# Mutating an antibody against a tyrosine–tRNA ligase SYY-like domain

The covered surface combines a helix bearing acidic and hydrophobic side chains with neighbouring strands and loops that present lysines and aromatic rings. It belongs to a Bacteroidota protein containing a tyrosine–tRNA ligase SYY-like C-terminal domain, and the binder is an antibody Fv. However plausible they look, all structures and binding effects here are computed, not measured.

Target: MNIEERDLLDIFEGVPQFDIAKSDLEPGIQIIDLLAQKSKVFQSNGEARRMLQSNAVSINKLKVTADKVLKLDDLIKGKYILVQKGKKNYFLLKVV

Starting antibody: VH: QVHLQQSGAELMKPGASVKISCKATGYSFTYSKMEWVKQRPGHGLEWLGEIELLDGEIHYNEKFKGKATFTTDTSSNTAYMQLSSLTSEDSAVYYCSRGSEFGPIKYWGQGTSVTVSS VL: DIVMTQATPSIPVTPGESVSISCRSNKSLDLDGGNTRLYWFLQRPGQSPRLLIFRASVRFSGVPDRFSGSGSGTAFTLRISRVEAADVGIYFCLQDLENPGTFGAGTKLELK

The predicted pose of the binder on its target:
């Protein structure tokens, strides 16, 4: 682990995490599938859609909509996706 | 390892202003924020507010709006808090604390004692 | 503002005992995904506060496993098993669910 990655892991210590298979990202994944099916950031597709429609979801600090497709080049340091669900509710997706 | 070094103790007269510095060193990301906390004996800890280091956005505790003013100097990785119109109520130890907008408050400065003589 | 209450201001202990420290909020601190916005800090005499527990129950790196947190909603407990002399100090709970973040008044742990 290089120094930059150590800083990142230190900052994210305390953020709830989910593992995401790399194979799920390689073809591109719809944001609702990522957040409600491949992880449990949301409990259902309906919940995810409603929050995306209210502009309350960010990926890597950028607001996103329900049509977002995530790919490998969206990863922070080739490994991470930072999800914000409303105010102050962050989740870290770790690609394995 | 993140280290927060605060400026030294201040003995002040009523009505004056004081500026406290907090210099960060060690490994840190630009997505950090600096928070300020007041501690008086017998009054516990009070959050004064925060400044986000990436864009300079500030959130004050309404109780301290107008009393405390936050600034940063990104070239020196230093945050500042100015306390204005000092009274005996401002006598306290003031801490800077560094966390991230993604996670918990982890790192605290050593504290700066401000004493306002009557 | 969210009010954080630590009803017990001081707890005398003998080394080796176990102790529990309570904290209550006047509003639920729970967010989805187990992200309860409750923290525990220890301030030893003459020192800055240090983080012990986040998300009500998760130990910060380097904190001994004799410290454990529990609770959700509005009621929280910090348990310290096998108290040592180094555990003397004031224990604070903090919420950061809403601005301003607010602390409990503290519970002092002191040796008999």
């Amino acid at each position: 682990m290089n120094i930059e990655e150590r800083d990142l892991l230190d900052i994210f210590e305390g953020v709830p995490q989910f593992d995401i298979a790399k194979s799920d990202l390689e073809p591109g994944i719809q944001i609702i599938d990522l957040l409600a099916q491949k992880s449990k950031v949301f409990q259902s597709n309906g919940e995810a859609r409603r929050m995306l429609q209210s502009n309350a979801v960010s990926i890597n600090k950028l607001k996103v909509t329900a049509d977002k497709v995530l790919k490998l080049d969206d990863l922070i340091k080739g490994k991470y996706i930072l999800v914000q669900k409303g105010k102050k509710n962050y989740f870290l997706l770790k690609v394995v | 390892q993140v280290h927060l070094q605060q400026s030294g103790a201040e003995l002040m007269k009523p009505g004056a202003s004081v500026k406290i510095s907090c210099k960060a060193t060690g490994y840190s990301f630009t997505y950090s924020k600096m928070e300020w906390v007041k501690q008086r004996p017998g009054h516990g800890l009070e959050w004064l507010g925060e400044i986000e280091l990436l864009d300079g956005e500030i959130h004050y505790n309404e109780k301290f709006k107008g009393k405390a003013t936050f600034t940063t100097d990104t070239s020196s990785n230093t945050a500042y808090m100015q306390l204005s119109s000092l009274t005996s109520e401002d006598s306290a130890v003031y801490y800077c604390s560094r966390g991230s907008e993604f996670g918990p408050i982890k790192y605290w400065g050593q504290g700066t004692s401000v004493t306002v003589s009557s | 503002d969210i009010v954080m209450t630590q009803a017990t201001p001081s707890i005398p202990v003998t080394p080796g005992e176990s102790v529990s420290i309570s904290c209550r909020s006047n509003k639920s601190l729970d967010l989805d995904g187990g992200n309860t916005r409750l923290y525990w800090f220890l301030q030893r005499p003459g020192q800055s506060p240090r983080l012990l527990i986040f998300r009500a129950s998760v130990r910060f790196s380097g904190v001994p496993d004799r410290f454990s947190g529990s609770g959700s909603g509005t009621a929280f407990t910090l348990r310290i098993s096998r108290v040592e002399a180094a555990d003397v100090g004031i224990y604070f709970c903090l919420q950061d669910l809403e601005n301003p973040g607010t602390f409990g008044a503290g519970t002092k742990l002191e040796l008999k």

Numbering runs sequentially along each chain. Antibody residues are marked heavy or light, and unmarked residues are the target's. The baseline is the best design so far.

## 1. Heavy Y27F, D55E and F102Y

How do these mutations affect complex formation?

It is predicted to be favoured, and this mutant becomes the baseline. Heavy Tyr102 keeps the phenylalanine's packing against target Ile11, Phe12, Leu82 and Tyr90 while adding a hydrogen bond to Lys61. That may explain the gain, though it is not isolated. Heavy Phe27 largely leaves Asp7, and heavy position 55 makes no lasting contact either way.

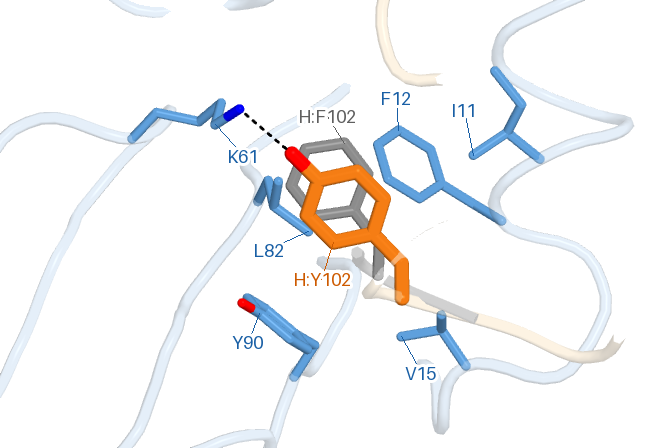
Heavy F102Y among Ile11, Phe12, Lys61, Leu82 and Tyr90, with the old side chain gray, the new orange and target residues blue. The close-ups each come from a single predicted structure, whose polar contacts are dashed; the text counts only contacts that most of the models share.

## 2. Heavy S100K

Is it true that this mutation costs binding?

No, predicted binding is retained, and the baseline stays. Where serine grazes Ile11, lysine packs against it and forms salt bridges with Asp10 and Glu13. Losses elsewhere, including heavy Tyr31 against Leu8, may offset this.

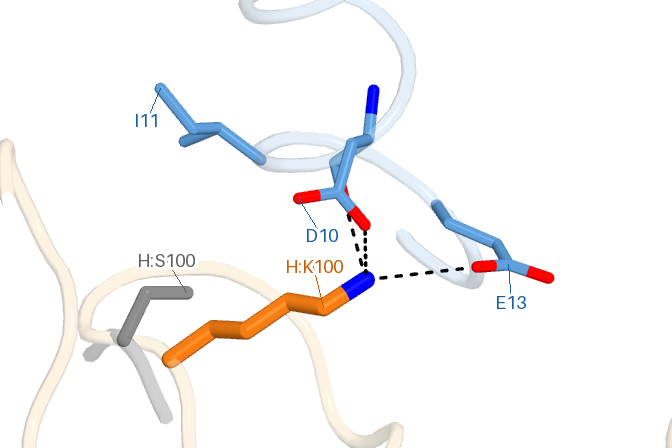
Heavy S100K beside target Asp10, Ile11 and Glu13.

## 3. Heavy Y102D, light N35S and R37S

Does this mutant retain, exceed or fall short of baseline binding?

It is predicted to fall far short. No reliable pose emerges, so its contacts are unknown. Replacing heavy Tyr102 with a charge among hydrophobic residues is a plausible cause, but light Asn35, which hydrogen-bonds to Asn89, also changes.

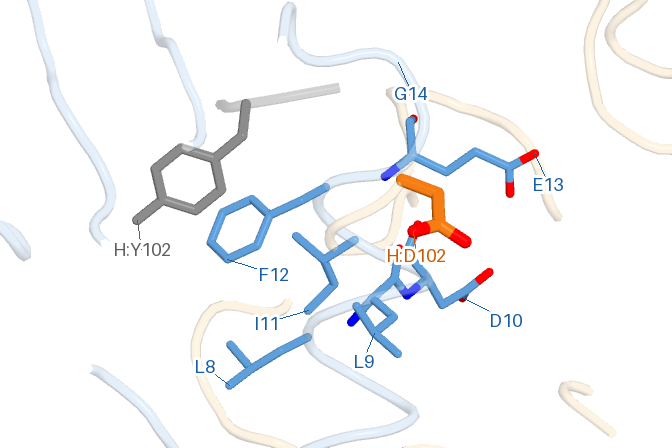
Heavy Y102D overlaid on the earlier design's pose, beside target Leu8 through Gly14.

## 4. Heavy Y31H and E101W, light G33V

Would you expect these mutations to loosen the antibody's hold?

No, the modelled hold is about the same, and the baseline stands. Heavy His31 keeps Ile11, loses Leu8 and hydrogen-bonds to Lys61. Heavy Trp101 gives up glutamate's hydrogen bond to Tyr90, while light Val33 reaches Gln43. These exchanges may cancel.

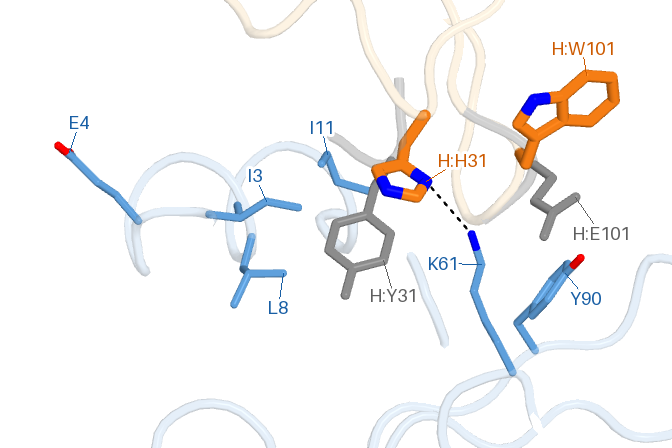
Heavy Y31H and E101W near target Leu8, Ile11, Lys61 and Tyr90.

## 5. Heavy Y102D, light D96E

Is this pair likely to harm binding?

Yes, severe harm is predicted, with no dependable pose. In the baseline, light Asp96 meets Lys88 through its backbone, which glutamate could also do. Suspicion therefore falls again on burying aspartate in place of the heavy Tyr102 ring.

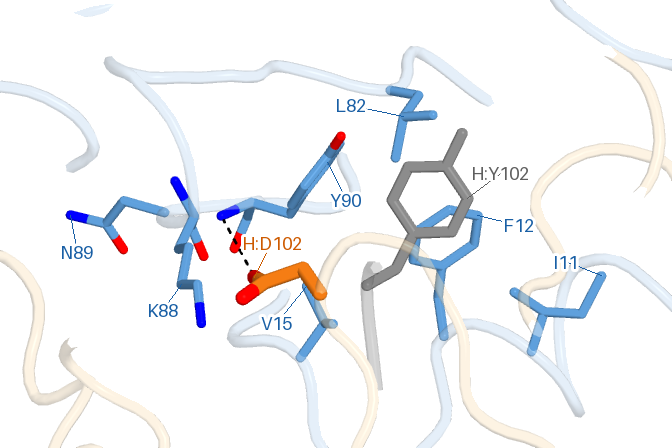
Heavy Y102D with target Ile11, Phe12, Leu82 and Tyr90.

## 6. Heavy S32D, G103F and K106R

Would ordering this mutant give you a better binder?

No, a worse one is predicted. Heavy Arg106 preserves lysine's contacts, and heavy Phe103 adds packing against Glu13 and Gly14, but heavy Tyr107 loses its hydrogen bond to Asp10. Heavy Asp32, like serine, only brushes Ile11. The contacts do not single out a cause.

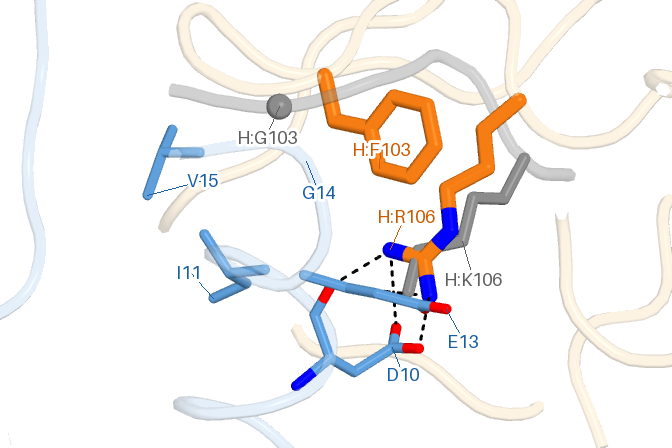
Heavy K106R and G103F beside target Asp10, Glu13 and Gly14.

## 7. Heavy P104I

What does this mutation do to complex formation?

It is predicted to favour it, and the mutation joins the baseline. Proline scarcely reaches Gly14, whereas isoleucine rests against Glu13. Heavy Ser100 and light Asp32 gain packing, although heavy Tyr102 loses Ile11. Isoleucine's reach, or release from proline's rigid backbone, may seat the loop better.

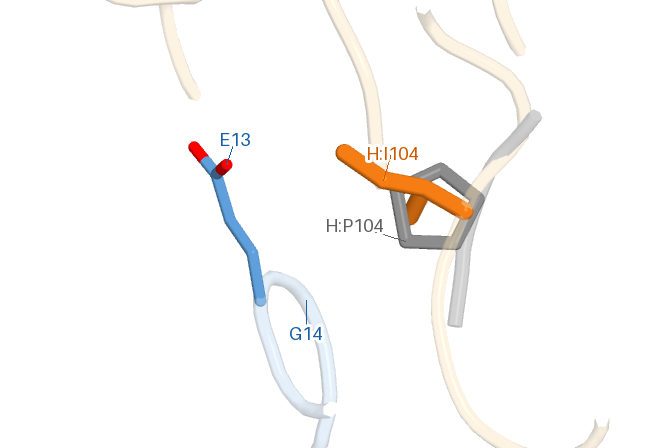
Heavy P104I next to target Glu13 and Gly14.

## 8. Heavy K106T, light D32A

True or false: these mutations sacrifice some binding?

True, the predicted loss is large, and no trustworthy pose is found. In the baseline, heavy Lys106 forms salt bridges with Asp10 and Glu13, and light Asp32 pairs with Lys85. Neutral replacements probably remove anchors on both chains, though their shares cannot be separated.

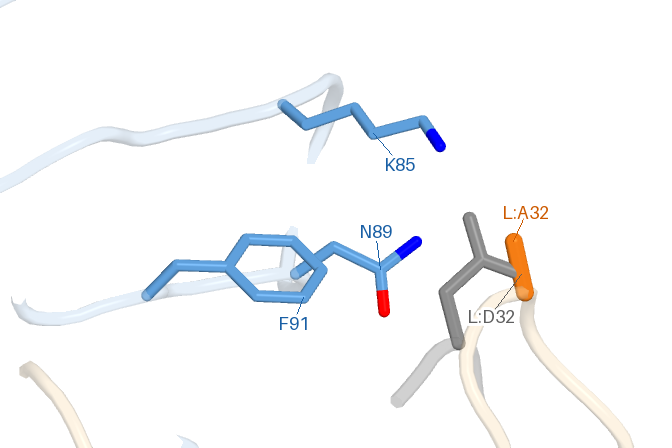
Light D32A with target Lys85, Asn89 and Phe91.

## 9. Heavy Y31M, light L97Y

Does this mutant match, exceed or trail the baseline?

Its predicted binding exceeds it, and both mutations are carried forward. Heavy Met31 keeps Ile11 and trades Leu8 and Lys61 for Phe12, plausibly a good setting for a flexible, nonpolar side chain. Light Tyr97 makes a backbone hydrogen bond to Lys88, which leucine only skims. Either change could be responsible.

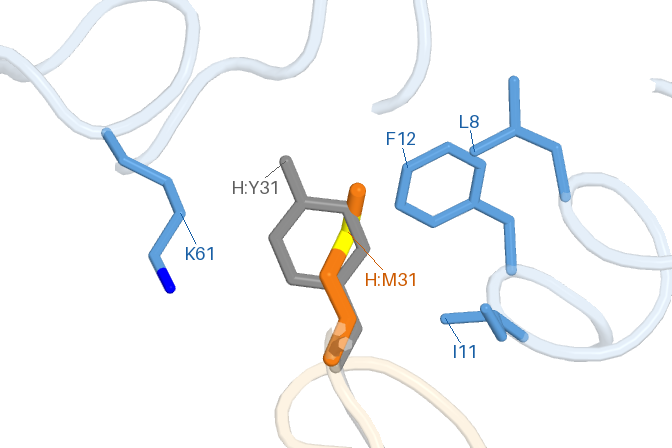
Heavy Y31M among target Leu8, Ile11, Phe12 and Lys61.

## 10. Heavy E101Q and I104G, light D32S

Should the hold loosen with these mutations?

Yes, it is expected to loosen greatly. Heavy Gln101 and light Ser32 replace salt bridges to Lys61 and Lys85 with hydrogen bonds, while heavy Gly104 loses the Glu13 packing. Weaker charge pairing and a floppier loop may both contribute.

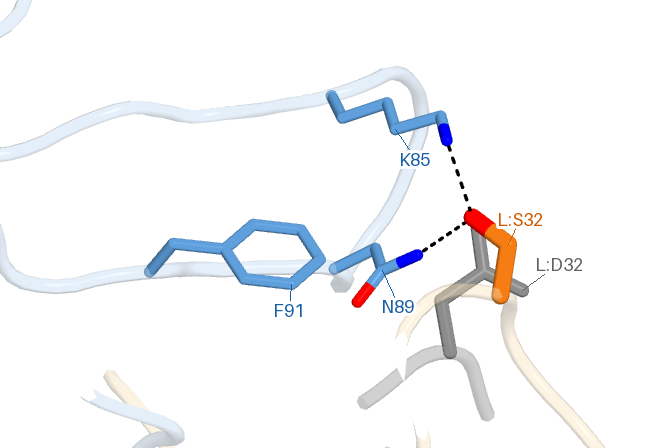
Light D32S near target Lys85, Asn89 and Phe91.

## 11. Light G33V

Is this mutation likely to be harmful alone?

No, it is predicted to be neutral and is not kept. Glycine only grazes Pro16 and Phe91, and valine finds no steady partner. With mutant 4, this suggests a peripheral position with room for valine.

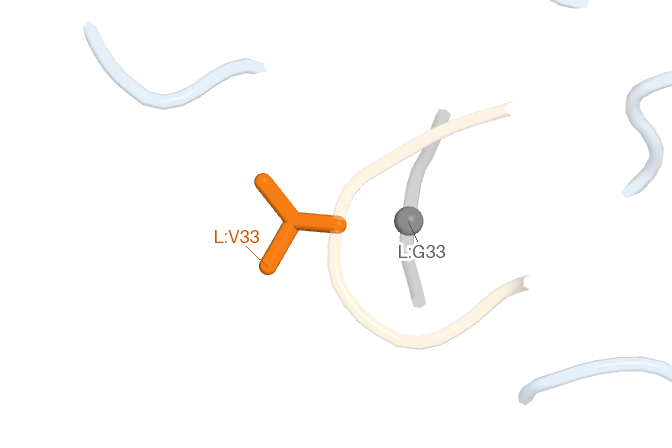
Light G33V, with the old binder overlaid on the new pose and no target residue near enough to draw.

## 12. Heavy S100A, light F54L

Would you get a better binder by ordering this pair?

No, the prediction is a much worse one. Heavy Ala100 lacks the hydroxyl that bonds to the Ile11 backbone. Light Leu54 still meets Gly14, but heavy Ile104 loses Glu13. The missing hydrogen bond may matter, although lysine's earlier tolerance at heavy 100 suggests other contacts can stand in.

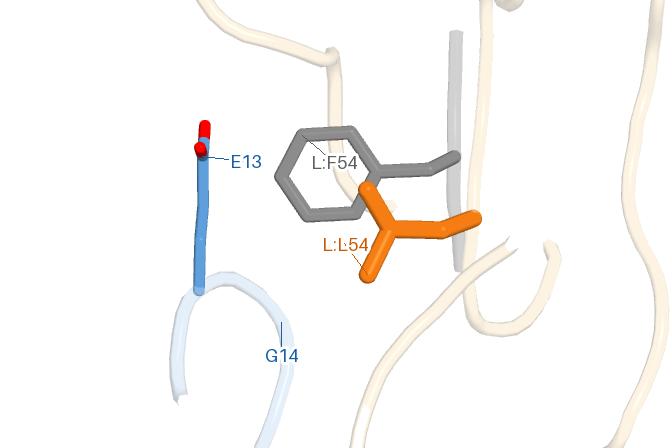
Light F54L beside target Glu13 and Gly14.

## 13. Light L31F and F54R

How does complex formation respond to these mutations?

It is predicted to be strongly disfavoured. Light Phe31 adds Asn89 to its Lys88 contact, and light Arg54 keeps Gly14 while gaining a salt bridge to Glu13. However, heavy Arg98 loses its salt bridge to Asp10 and heavy Ser100 its hydrogen bond to Ile11, so local gains may disturb the heavy chain's seating.

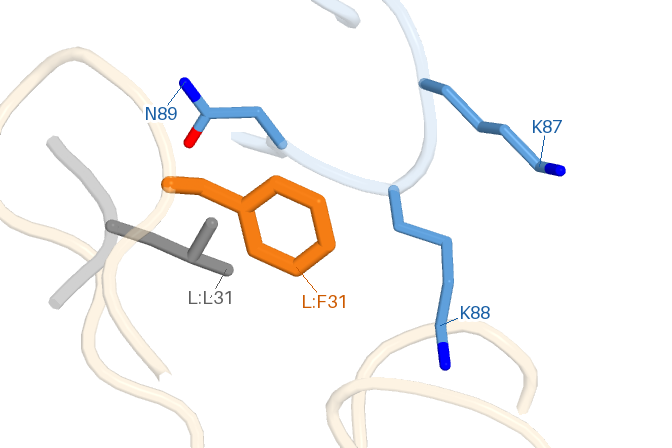
Light L31F with target Lys87, Lys88 and Asn89.

## 14. Heavy S32R, light L31P and F60N

Is it true that this mutant gives up binding?

No, computed binding is about the same, and the baseline remains. Heavy Arg32 forms a salt bridge to Asp10 that serine cannot, while light Pro31 leaves Lys88 and light Asn60 loses a faint Glu13 contact. The pose shifts, making individual effects hard to read.

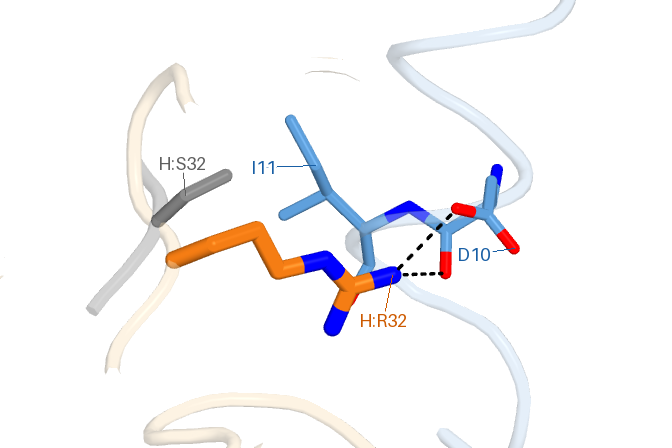
Heavy S32R beside target Asp10 and Ile11.

## 15. Heavy S100N and Y102P, light Y97W

Does binding stay level, rise or fall short here?

It is predicted to fall far short. Heavy Pro102 keeps much of the hydrophobic packing but cannot hydrogen-bond to Lys61. Heavy Asn100 bonds to the backbone of Asp10 instead of Ile11, and light Trp97 trades Lys88 for Lys87. Heavy Lys106 also releases Asp10, suggesting an unfavourably rearranged loop.

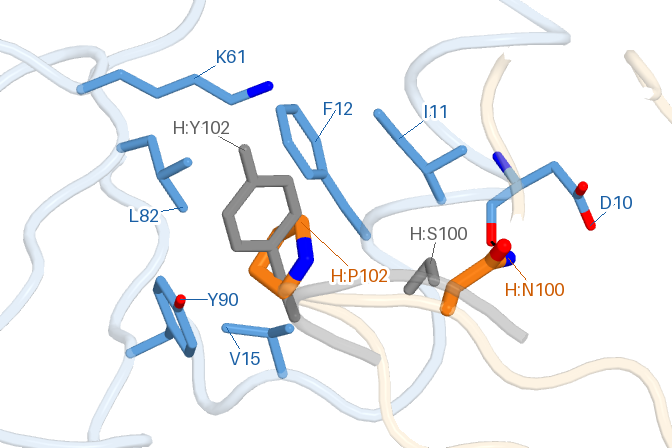
Heavy Y102P and S100N among target Asp10, Ile11, Phe12, Lys61 and Tyr90.

## 16. Heavy S100I, G103S and Y107S

Would you expect a looser hold from this mutant?

Yes, the modelled hold is far looser. Heavy Ile100 loses the Ile11 backbone hydrogen bond, although heavy Ser103 supplies one. Heavy Ser107 no longer reaches Asp10, and heavy Tyr102 loses its bond to Lys61. Together these losses probably outweigh the replacement bond.

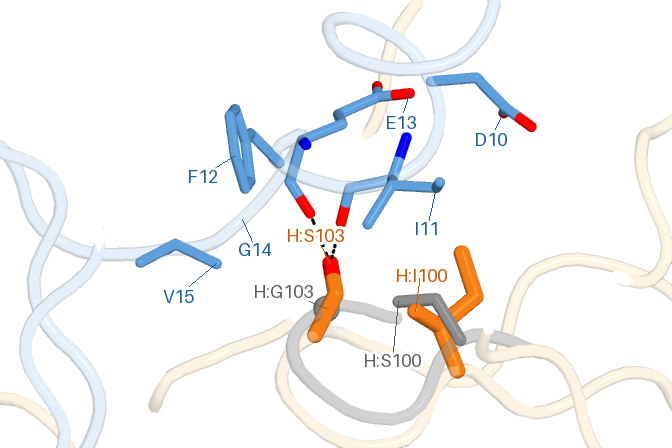
Heavy G103S and S100I along target Asp10 through Val15.

## What this target wants

The best design is mutant 9, predicted to bind far better than the start. It carries heavy Y27F, Y31M, D55E, F102Y and P104I, plus light L97Y.

Its sequence: VH: QVHLQQSGAELMKPGASVKISCKATGFSFTMSKMEWVKQRPGHGLEWLGEIELLEGEIHYNEKFKGKATFTTDTSSNTAYMQLSSLTSEDSAVYYCSRGSEYGIIKYWGQGTSVTVSS VL: DIVMTQATPSIPVTPGESVSISCRSNKSLDLDGGNTRLYWFLQRPGQSPRLLIFRASVRFSGVPDRFSGSGSGTAFTLRISRVEAADVGIYFCLQDYENPGTFGAGTKLELK

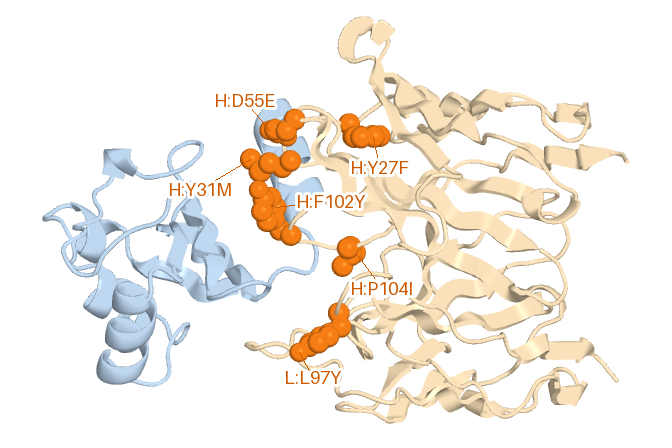
The whole final complex, with the target pale blue, the antibody pale orange and side chains that differ from the start as orange spheres.

The predictions favour a hydrophobic centre: heavy Tyr102 against target Ile11, Phe12, Leu82 and Tyr90, with its hydroxyl toward Lys61 and heavy Met31 alongside. Heavy Ile104, against Glu13, is the only improvement traced to a single mutation.

Around this centre they favour complementary charges, with heavy Arg98 and Lys106 at the acidic Asp10–Glu13 patch, heavy Glu101 at Lys61 and light Asp32 at Lys85. Hydrogen bonds from heavy Ser100, heavy Tyr107 and the light Tyr97 backbone, plus light Phe54 against Gly14, complete the preferred arrangement.

They argue against aspartate or proline at heavy 102, neutralising several salt bridges together, and replacing light Phe54 with leucine or arginine, though these warnings all come from combined mutations. A new contact appears to offer little when it displaces established ones.